# Editing a nanobody against a BON domain-containing protein

The target is a BON domain-containing protein from Ferrovum sp.

Target sequence: MHILKKTARMSLWFVMAVLIASCATRPPRTATELESDQQLEDAVTKQLARDPNLYARHIDVNAYRGVVTLSGFVFETTEPFEAAQVAARVPGVVSVSNQIQLEIMGRGGKR

Starting nanobody, numbered sequentially along the chain: DVQLQASGGGSVQAGGSLRLSCVASQNINSFRSMGWYRQVPGSQRERVALIVDDQPLYAGSVEGRFTISRDNAKNSIYLQMNNLKPEDSAVYYCRAKRGLQYWGQGTQVTVSS

Computed backbone of the complex, before any changes:
Amino acid sequence: MHILKKTARMSLWFVMAVLIASCATRPPRTATELESDQQLEDAVTKQLARDPNLYARHIDVNAYRGVVTLSGFVFETTEPFEAAQVAARVPGVVSVSNQIQLEIMGRGGKR
Amino acid sequence: DVQLQASGGGSVQAGGSLRLSCVASQNINSFRSMGWYRQVPGSQRERVALIVDDQPLYAGSVEGRFTISRDNAKNSIYLQMNNLKPEDSAVYYCRAKRGLQYWGQGTQVTVSS
């Protein structure tokens, strides 16, 4: 009974320590990860600029460990979905986080 | 708003050296990456050298010949270009990125054979 209590308490302590350490220290990207992410940013940016259905000038592309985040703004309701599809087709993209906002410019003046 | 001022371009003969400078209007520690792209007319901009999270990255075509550095006290980055080749001729652009990316005006580098 007494020995089992000691063992259970030490096991709980080890679990807590492991969880805290895992949450507190996320390692920086390796050189390979940084290079791969920069290549993804360049490739996605290039493909967005080539799409005739996108006004890609205000779309920002950020890659982190293969996750591509699209942000900035576009002017047509169809463009956020189109941009995400373009990005997702680039080899090496793990997933796309679509944070593009719709900017309604000139709607009152040009309908 | 972020302003980037690039300078140091010019004409040199093959084998020569140039040093590009880029001064930022904001503390360069606020950017996740800064560096240099280049563009030949009729082509898209290509990455030359970046500092990303304090780590230098180079395009294969310039590795060993070009060196990127920064001086936080002067809010500046530099590109030392040695052993220049005619294929290095381009307009060179400074870029900084926090989430949005910011571009300087180009500076022309011309390398004659």

All structures and binding outcomes here are computed, and none has been tested by experiment.

## Trial 1

Should a binder with R to L at position 32 and L to G at position 57 count as a downgrade from the starting design, our first reference?

Yes, a predicted downgrade. In the reference, R32 in CDR1 forms a salt bridge with the target's E41 and a hydrogen bond with its N62, despite lying near the like-charged R29. L57 in CDR2 rests against the target's helix at L34 and E35. Leucine cannot make those polar bonds and glycine has no side chain, so either edit could be responsible. The variant's placement is too uncertain to tell.

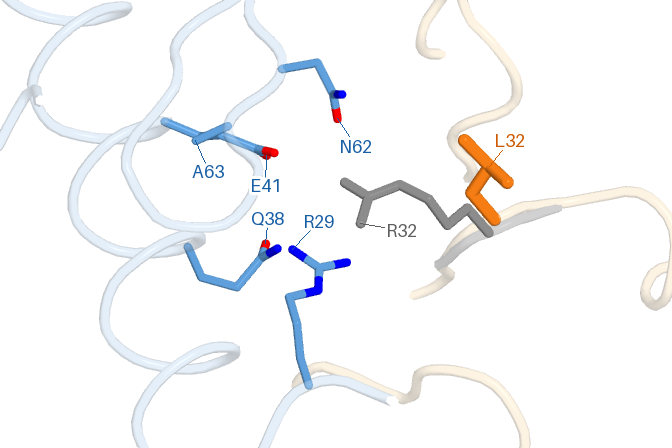
R to L at position 32 near target R29, E41 and N62, overlaid on the reference pose, with the old side chain gray, the new one orange and target residues blue. Dashes in these pictures mark polar contacts in a single prediction; the discussion ignores those that don't recur across predictions.

## Trial 2

What happens to binding with R to W at position 32 and K to Y at position 97?

Binding is predicted to deteriorate. The binder's K97, in CDR3, shares the salt bridging of target E41 with R32 and hydrogen bonds to the backbone of target V61. The aromatic replacements remove both positive charges facing E41, which may explain why no reliable arrangement emerges.

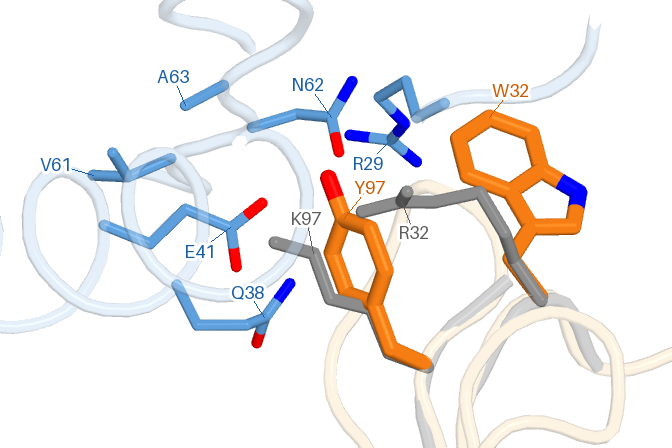
R to W at position 32 and K to Y at position 97 near target E41, V61 and N62, overlaid on the reference pose.

## Trial 3

Would L to Y at position 57 and G to P at position 99 disrupt binding?

Yes, predicted binding suffers. Tyrosine may be too bulky for the place L57 occupies against target L34 and E35. G99 in CDR3 only grazes target D60, but proline could restrict the loop's shape. With no dependable model of the complex, both explanations remain open.

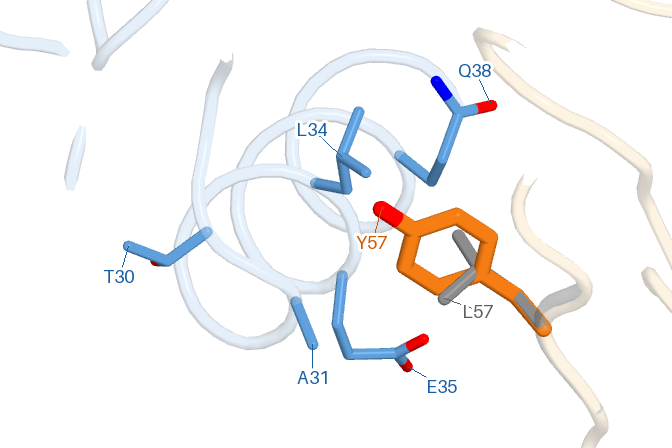
L to Y at position 57 near target L34 and E35, overlaid on the reference pose.

## Trial 4

Is a variant with R to K at position 32 and D to E at position 53 a step down from the reference?

No, it is a predicted upgrade and becomes the reference. The binder's K32 keeps the hydrogen bond to target N62, losing both the bridge to E41 and the close approach to R29. In CDR2, E53 preserves the salt bridge that D53 makes with R29, on a target loop.

Elsewhere, the binder's framework Q44 gains a hydrogen bond to target K46, and its L100 backbone gains one to target D60. Reduced repulsion and glutamate's longer reach may both help, but their effects cannot be separated.

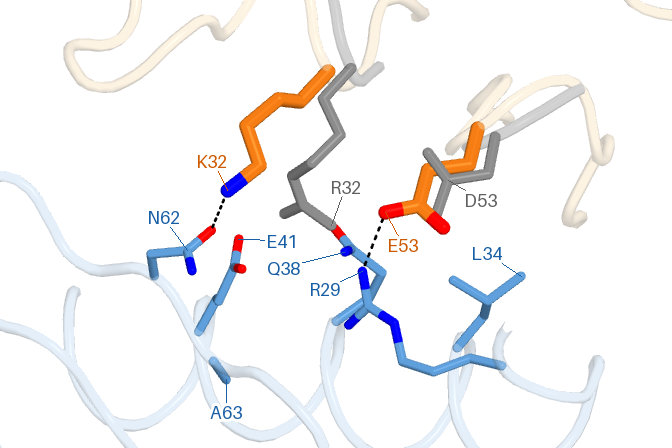
R to K at position 32 and D to E at position 53, with target R29, E41 and N62.

## Trial 5

How does binding respond to L to I at position 50 and V to P at position 52?

Predicted binding deteriorates sharply, and the binder has no clear position on the target. Both CDR2 residues lie against target Q38 in the reference, and V52 also meets L34. Isoleucine branches closer to the backbone than leucine, while proline removes a backbone hydrogen bond donor. Either might distort the surface that meets the helix.

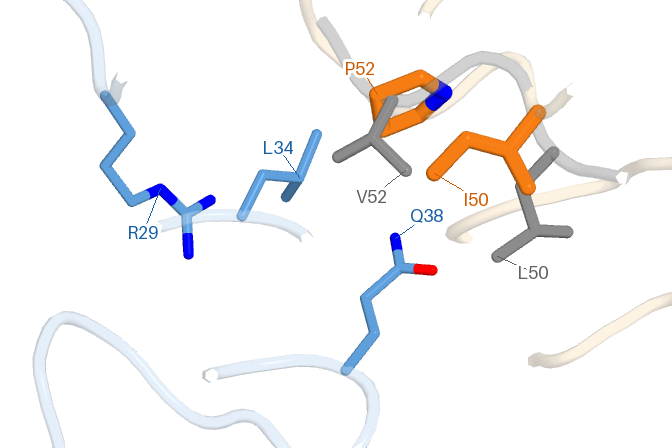
L to I at position 50 and V to P at position 52, with target R29, L34 and Q38.

## Trial 6

Would G to S at position 99 and Q to E at position 101 interfere with binding?

Yes, severely, according to the prediction. These CDR3 residues only brush the target in the reference, G99 at D60 and Q101 at T45, and the variant cannot be placed reliably. Such faint contacts do not explain the loss, although added negative charge may suit this acidic face poorly.

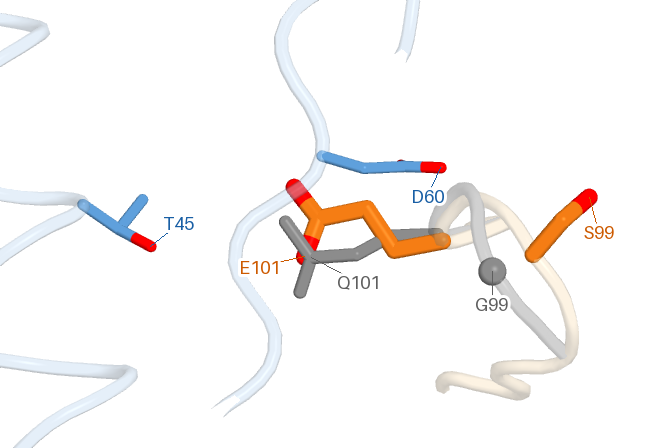
G to S at position 99 and Q to E at position 101 near target T45 and D60, overlaid on the reference pose.

## Trial 7

Should E to Y at position 53 with K to S at position 97 be considered a downgrade?

Yes, a large predicted downgrade, with no trustworthy binding geometry. Tyrosine cannot replace the binder's salt bridge from E53 to target R29. Serine is probably too short to reach the backbone of target V61 as K97 does. The edits may therefore loosen two separate attachments.

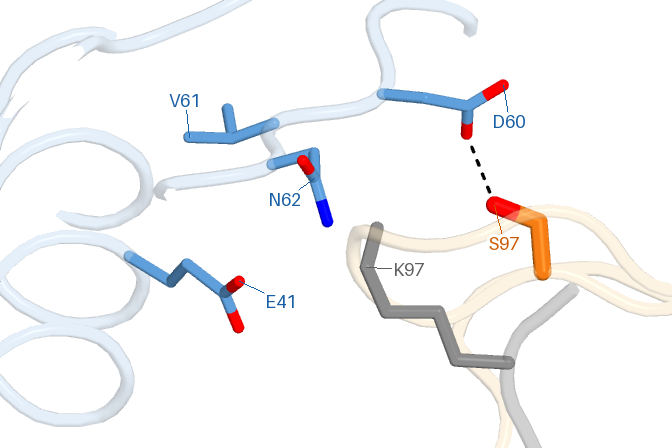
K to S at position 97, with target E41, D60, V61 and N62.

## Trial 8

What becomes of binding with V to Y at position 52 and L to Y at position 57?

It is predicted to worsen greatly. The binder's V52 and L57 both lie against target L34, making a compact hydrophobic contact, and V52 also touches Q38. Two large rings plausibly crowd this patch, though the modelled complex is too uncertain to show it.

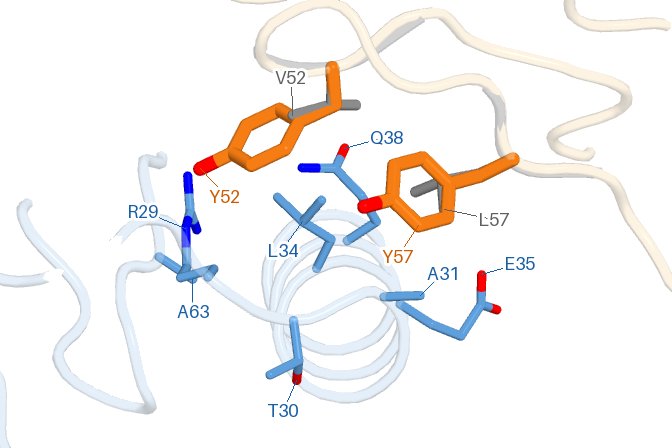
V to Y at position 52 and L to Y at position 57 near target L34 and Q38, overlaid on the reference pose.

## Trial 9

Would L to N at position 50 and L to K at position 100 disrupt binding?

No, predicted binding improves, and both edits enter the reference. Where the binder's L50 simply leans on target Q38, N50 hydrogen bonds to it, pairing one amide with another.

In CDR3, K100 only skims target D60, giving up the packing and backbone hydrogen bond of L100. The bond from binder Q44 to target K46 also disappears. N50 offers the more visible explanation, but lysine's charge could also help near an acidic surface.

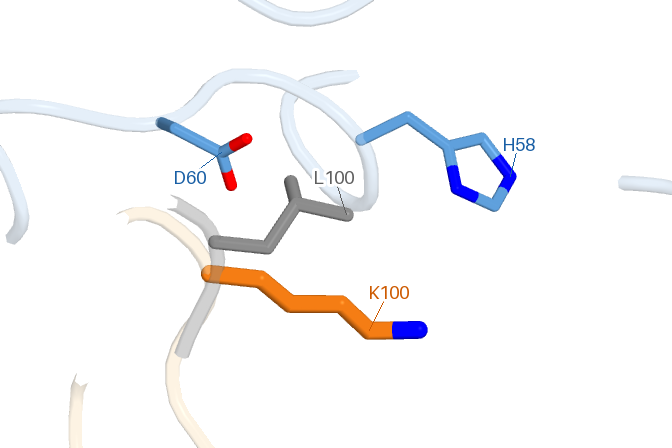
L to K at position 100, with target H58 and D60.

## Trial 10

Is the binder worse off with L to E at position 57 and G to N at position 99?

Yes, far worse in the prediction, which settles on no convincing complex. Glutamate would put a negative charge where L57 meets the target's hydrophobic L34 and acidic E35, a likely mismatch with both. The effect of asparagine near target D60 cannot be judged separately.

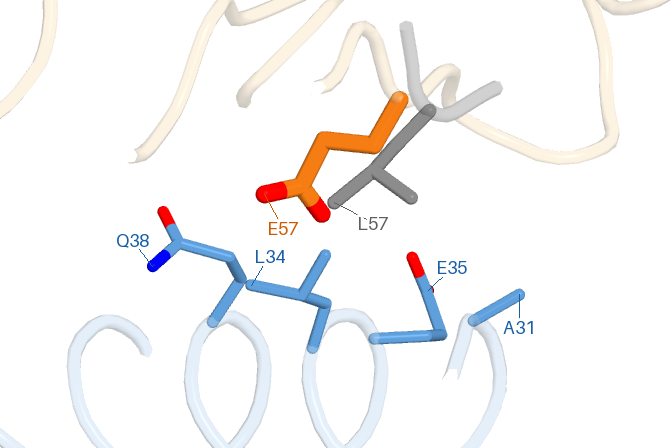
L to E at position 57, with target L34, E35 and Q38.

## Trial 11

What happens to binding with E to N at position 53 and G to D at position 99?

Predicted binding falls steeply. Asparagine lacks the charge that pairs the binder's E53 with target R29, and aspartate at 99 would bring a negative charge near target D60. Lost attraction and added repulsion are both plausible, but the variant's new contacts are unresolved.

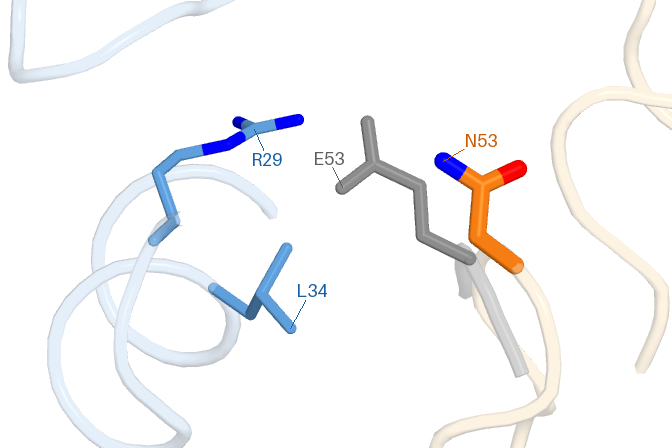
E to N at position 53 near target R29 and L34, overlaid on the reference pose.

## Trial 12

Would K to R at position 32 and E to T at position 53 upset binding?

Yes, the predicted disruption is large, leaving the binder's placement in doubt. Its K32 has no steady target contact in the current reference, whereas E53 still bridges to target R29. Threonine cannot keep that bridge, which makes it the likelier cause, although restoring arginine may contribute.

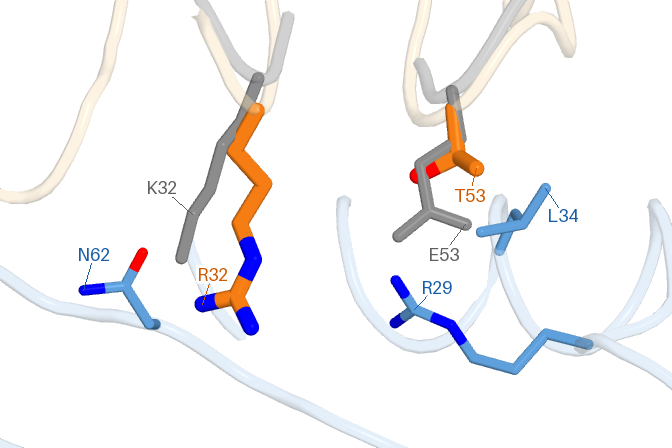
K to R at position 32 and E to T at position 53, with target R29, L34 and N62.

## Trial 13

Do L to K at position 57 and Y to R at position 58 amount to a downgrade?

Yes, a major predicted downgrade, without a credible docked arrangement. Positive charges in CDR2 might seem suited to target E35, which L57 contacts and Y58 just grazes. However, L57 also covers target L34, and lysine may replace that hydrophobic contact poorly.

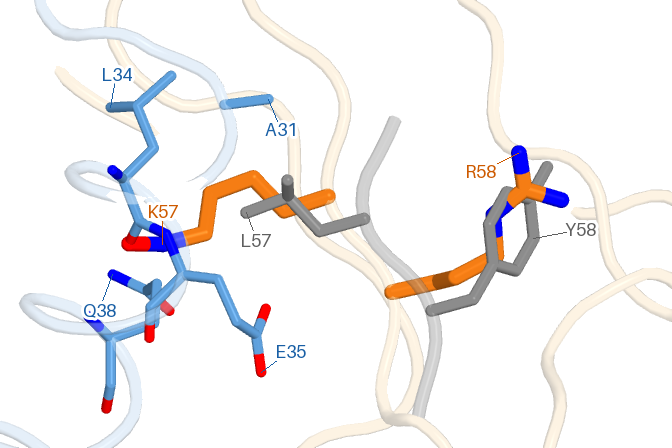
L to K at position 57 and Y to R at position 58, with target L34 and E35.

## Trial 14

How does binding change with K to R at position 32 and S to I at position 33?

It is predicted to deteriorate greatly. Neither CDR1 residue holds a steady target contact in the reference, and the variant docks differently. Its R32 forms a salt bridge with target E82 and a hydrogen bond with Q85, but sits near the positive R89. Its I33 rests against target N53 and T78. These new contacts apparently do not make up for leaving the original arrangement.

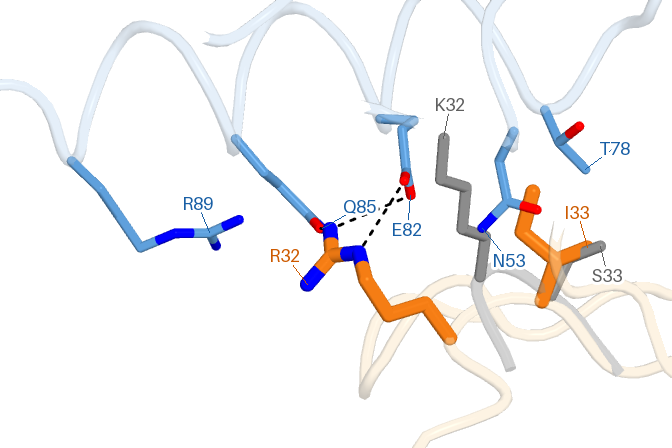
K to R at position 32 and S to I at position 33 near target N53, T78, E82, Q85 and R89, with the reference binder overlaid on the variant's pose.

## Trial 15

Would G to S at position 99 and K to H at position 100 disrupt binding?

No, they enhance predicted binding, and this variant becomes the reference. Both binder positions go from grazing target D60 to engaging its strand. The S99 backbone hydrogen bonds to target N62, while H100 sits against D60 and hydrogen bonds to it. Histidine's polar ring seems well suited to doing both.

The same serine edit appears in trial 6, so its effect may depend on its neighbors, or E101 may account for that earlier loss.

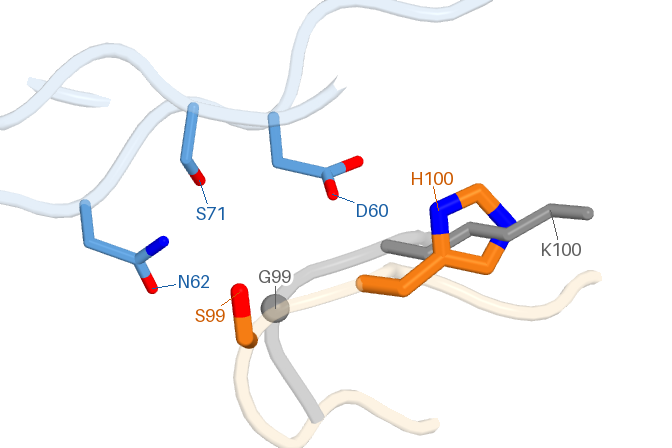
G to S at position 99 and K to H at position 100, with target D60, N62 and S71.

## Trial 16

Should N to G at position 50 with L to F at position 57 be considered a downgrade?

Yes, a large predicted downgrade, with no well-defined complex. Glycine removes the side chain through which the binder's N50 hydrogen bonds to target Q38. Phenylalanine keeps position 57 hydrophobic, but its flat ring may fit target L34 and E35 less well than leucine.

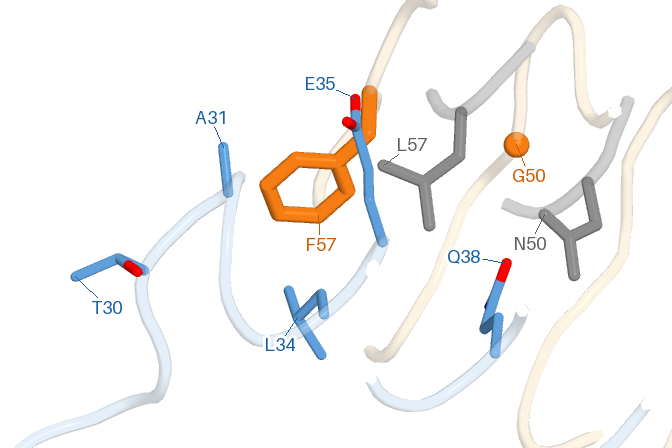
N to G at position 50 and L to F at position 57, with target L34, E35 and Q38.

## What this target wants

The best design comes from trial 15 and carries K32, N50, E53, S99 and H100. It is predicted to bind far better than the start, with moderate confidence in its interface.

Final sequence: DVQLQASGGGSVQAGGSLRLSCVASQNINSFKSMGWYRQVPGSQRERVANIVEDQPLYAGSVEGRFTISRDNAKNSIYLQMNNLKPEDSAVYYCRAKRSHQYWGQGTQVTVSS

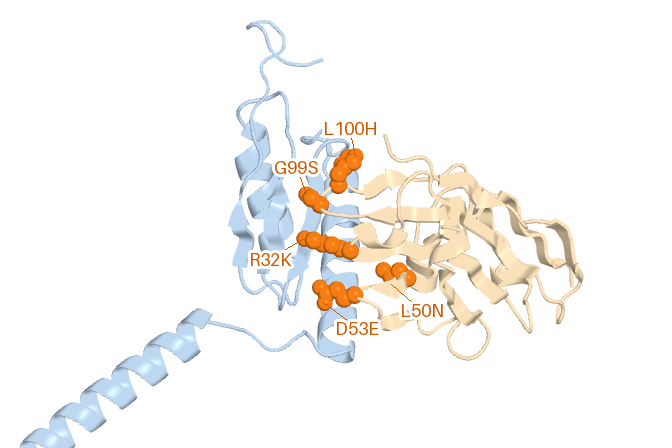
The final complex, with the target pale blue, the binder pale orange and side chains that differ from the start as orange spheres.

Along the target's helix, the predictions favor compact aliphatic side chains at binder positions 52 and 57 against L34, and an amide at 50 facing Q38. The binder's framework also contributes, though it is never edited: R47 bridges to target E35 and D42, Y37 hydrogen bonds to D42, and Q44 lies against K46 and R50.

Beside the helix, they favor an acidic residue at binder position 53 for target R29, and lysine at 97 to reach target E41, V61 and N62. Binder S99 and H100 add hydrogen bonds to the strand at N62 and D60. Lysine is the favored residue at 32, although it makes no lasting contact.

The predictions discourage neutralizing binder positions 53 or 97, putting proline or tyrosine at 52, and adding acidic residues to CDR3. Every variant that replaces L57 also fares worse, whether the substitute is tiny, aromatic or charged. Because all edits come in pairs, these preferences are inferences, best supported where the same pattern recurs with different partners.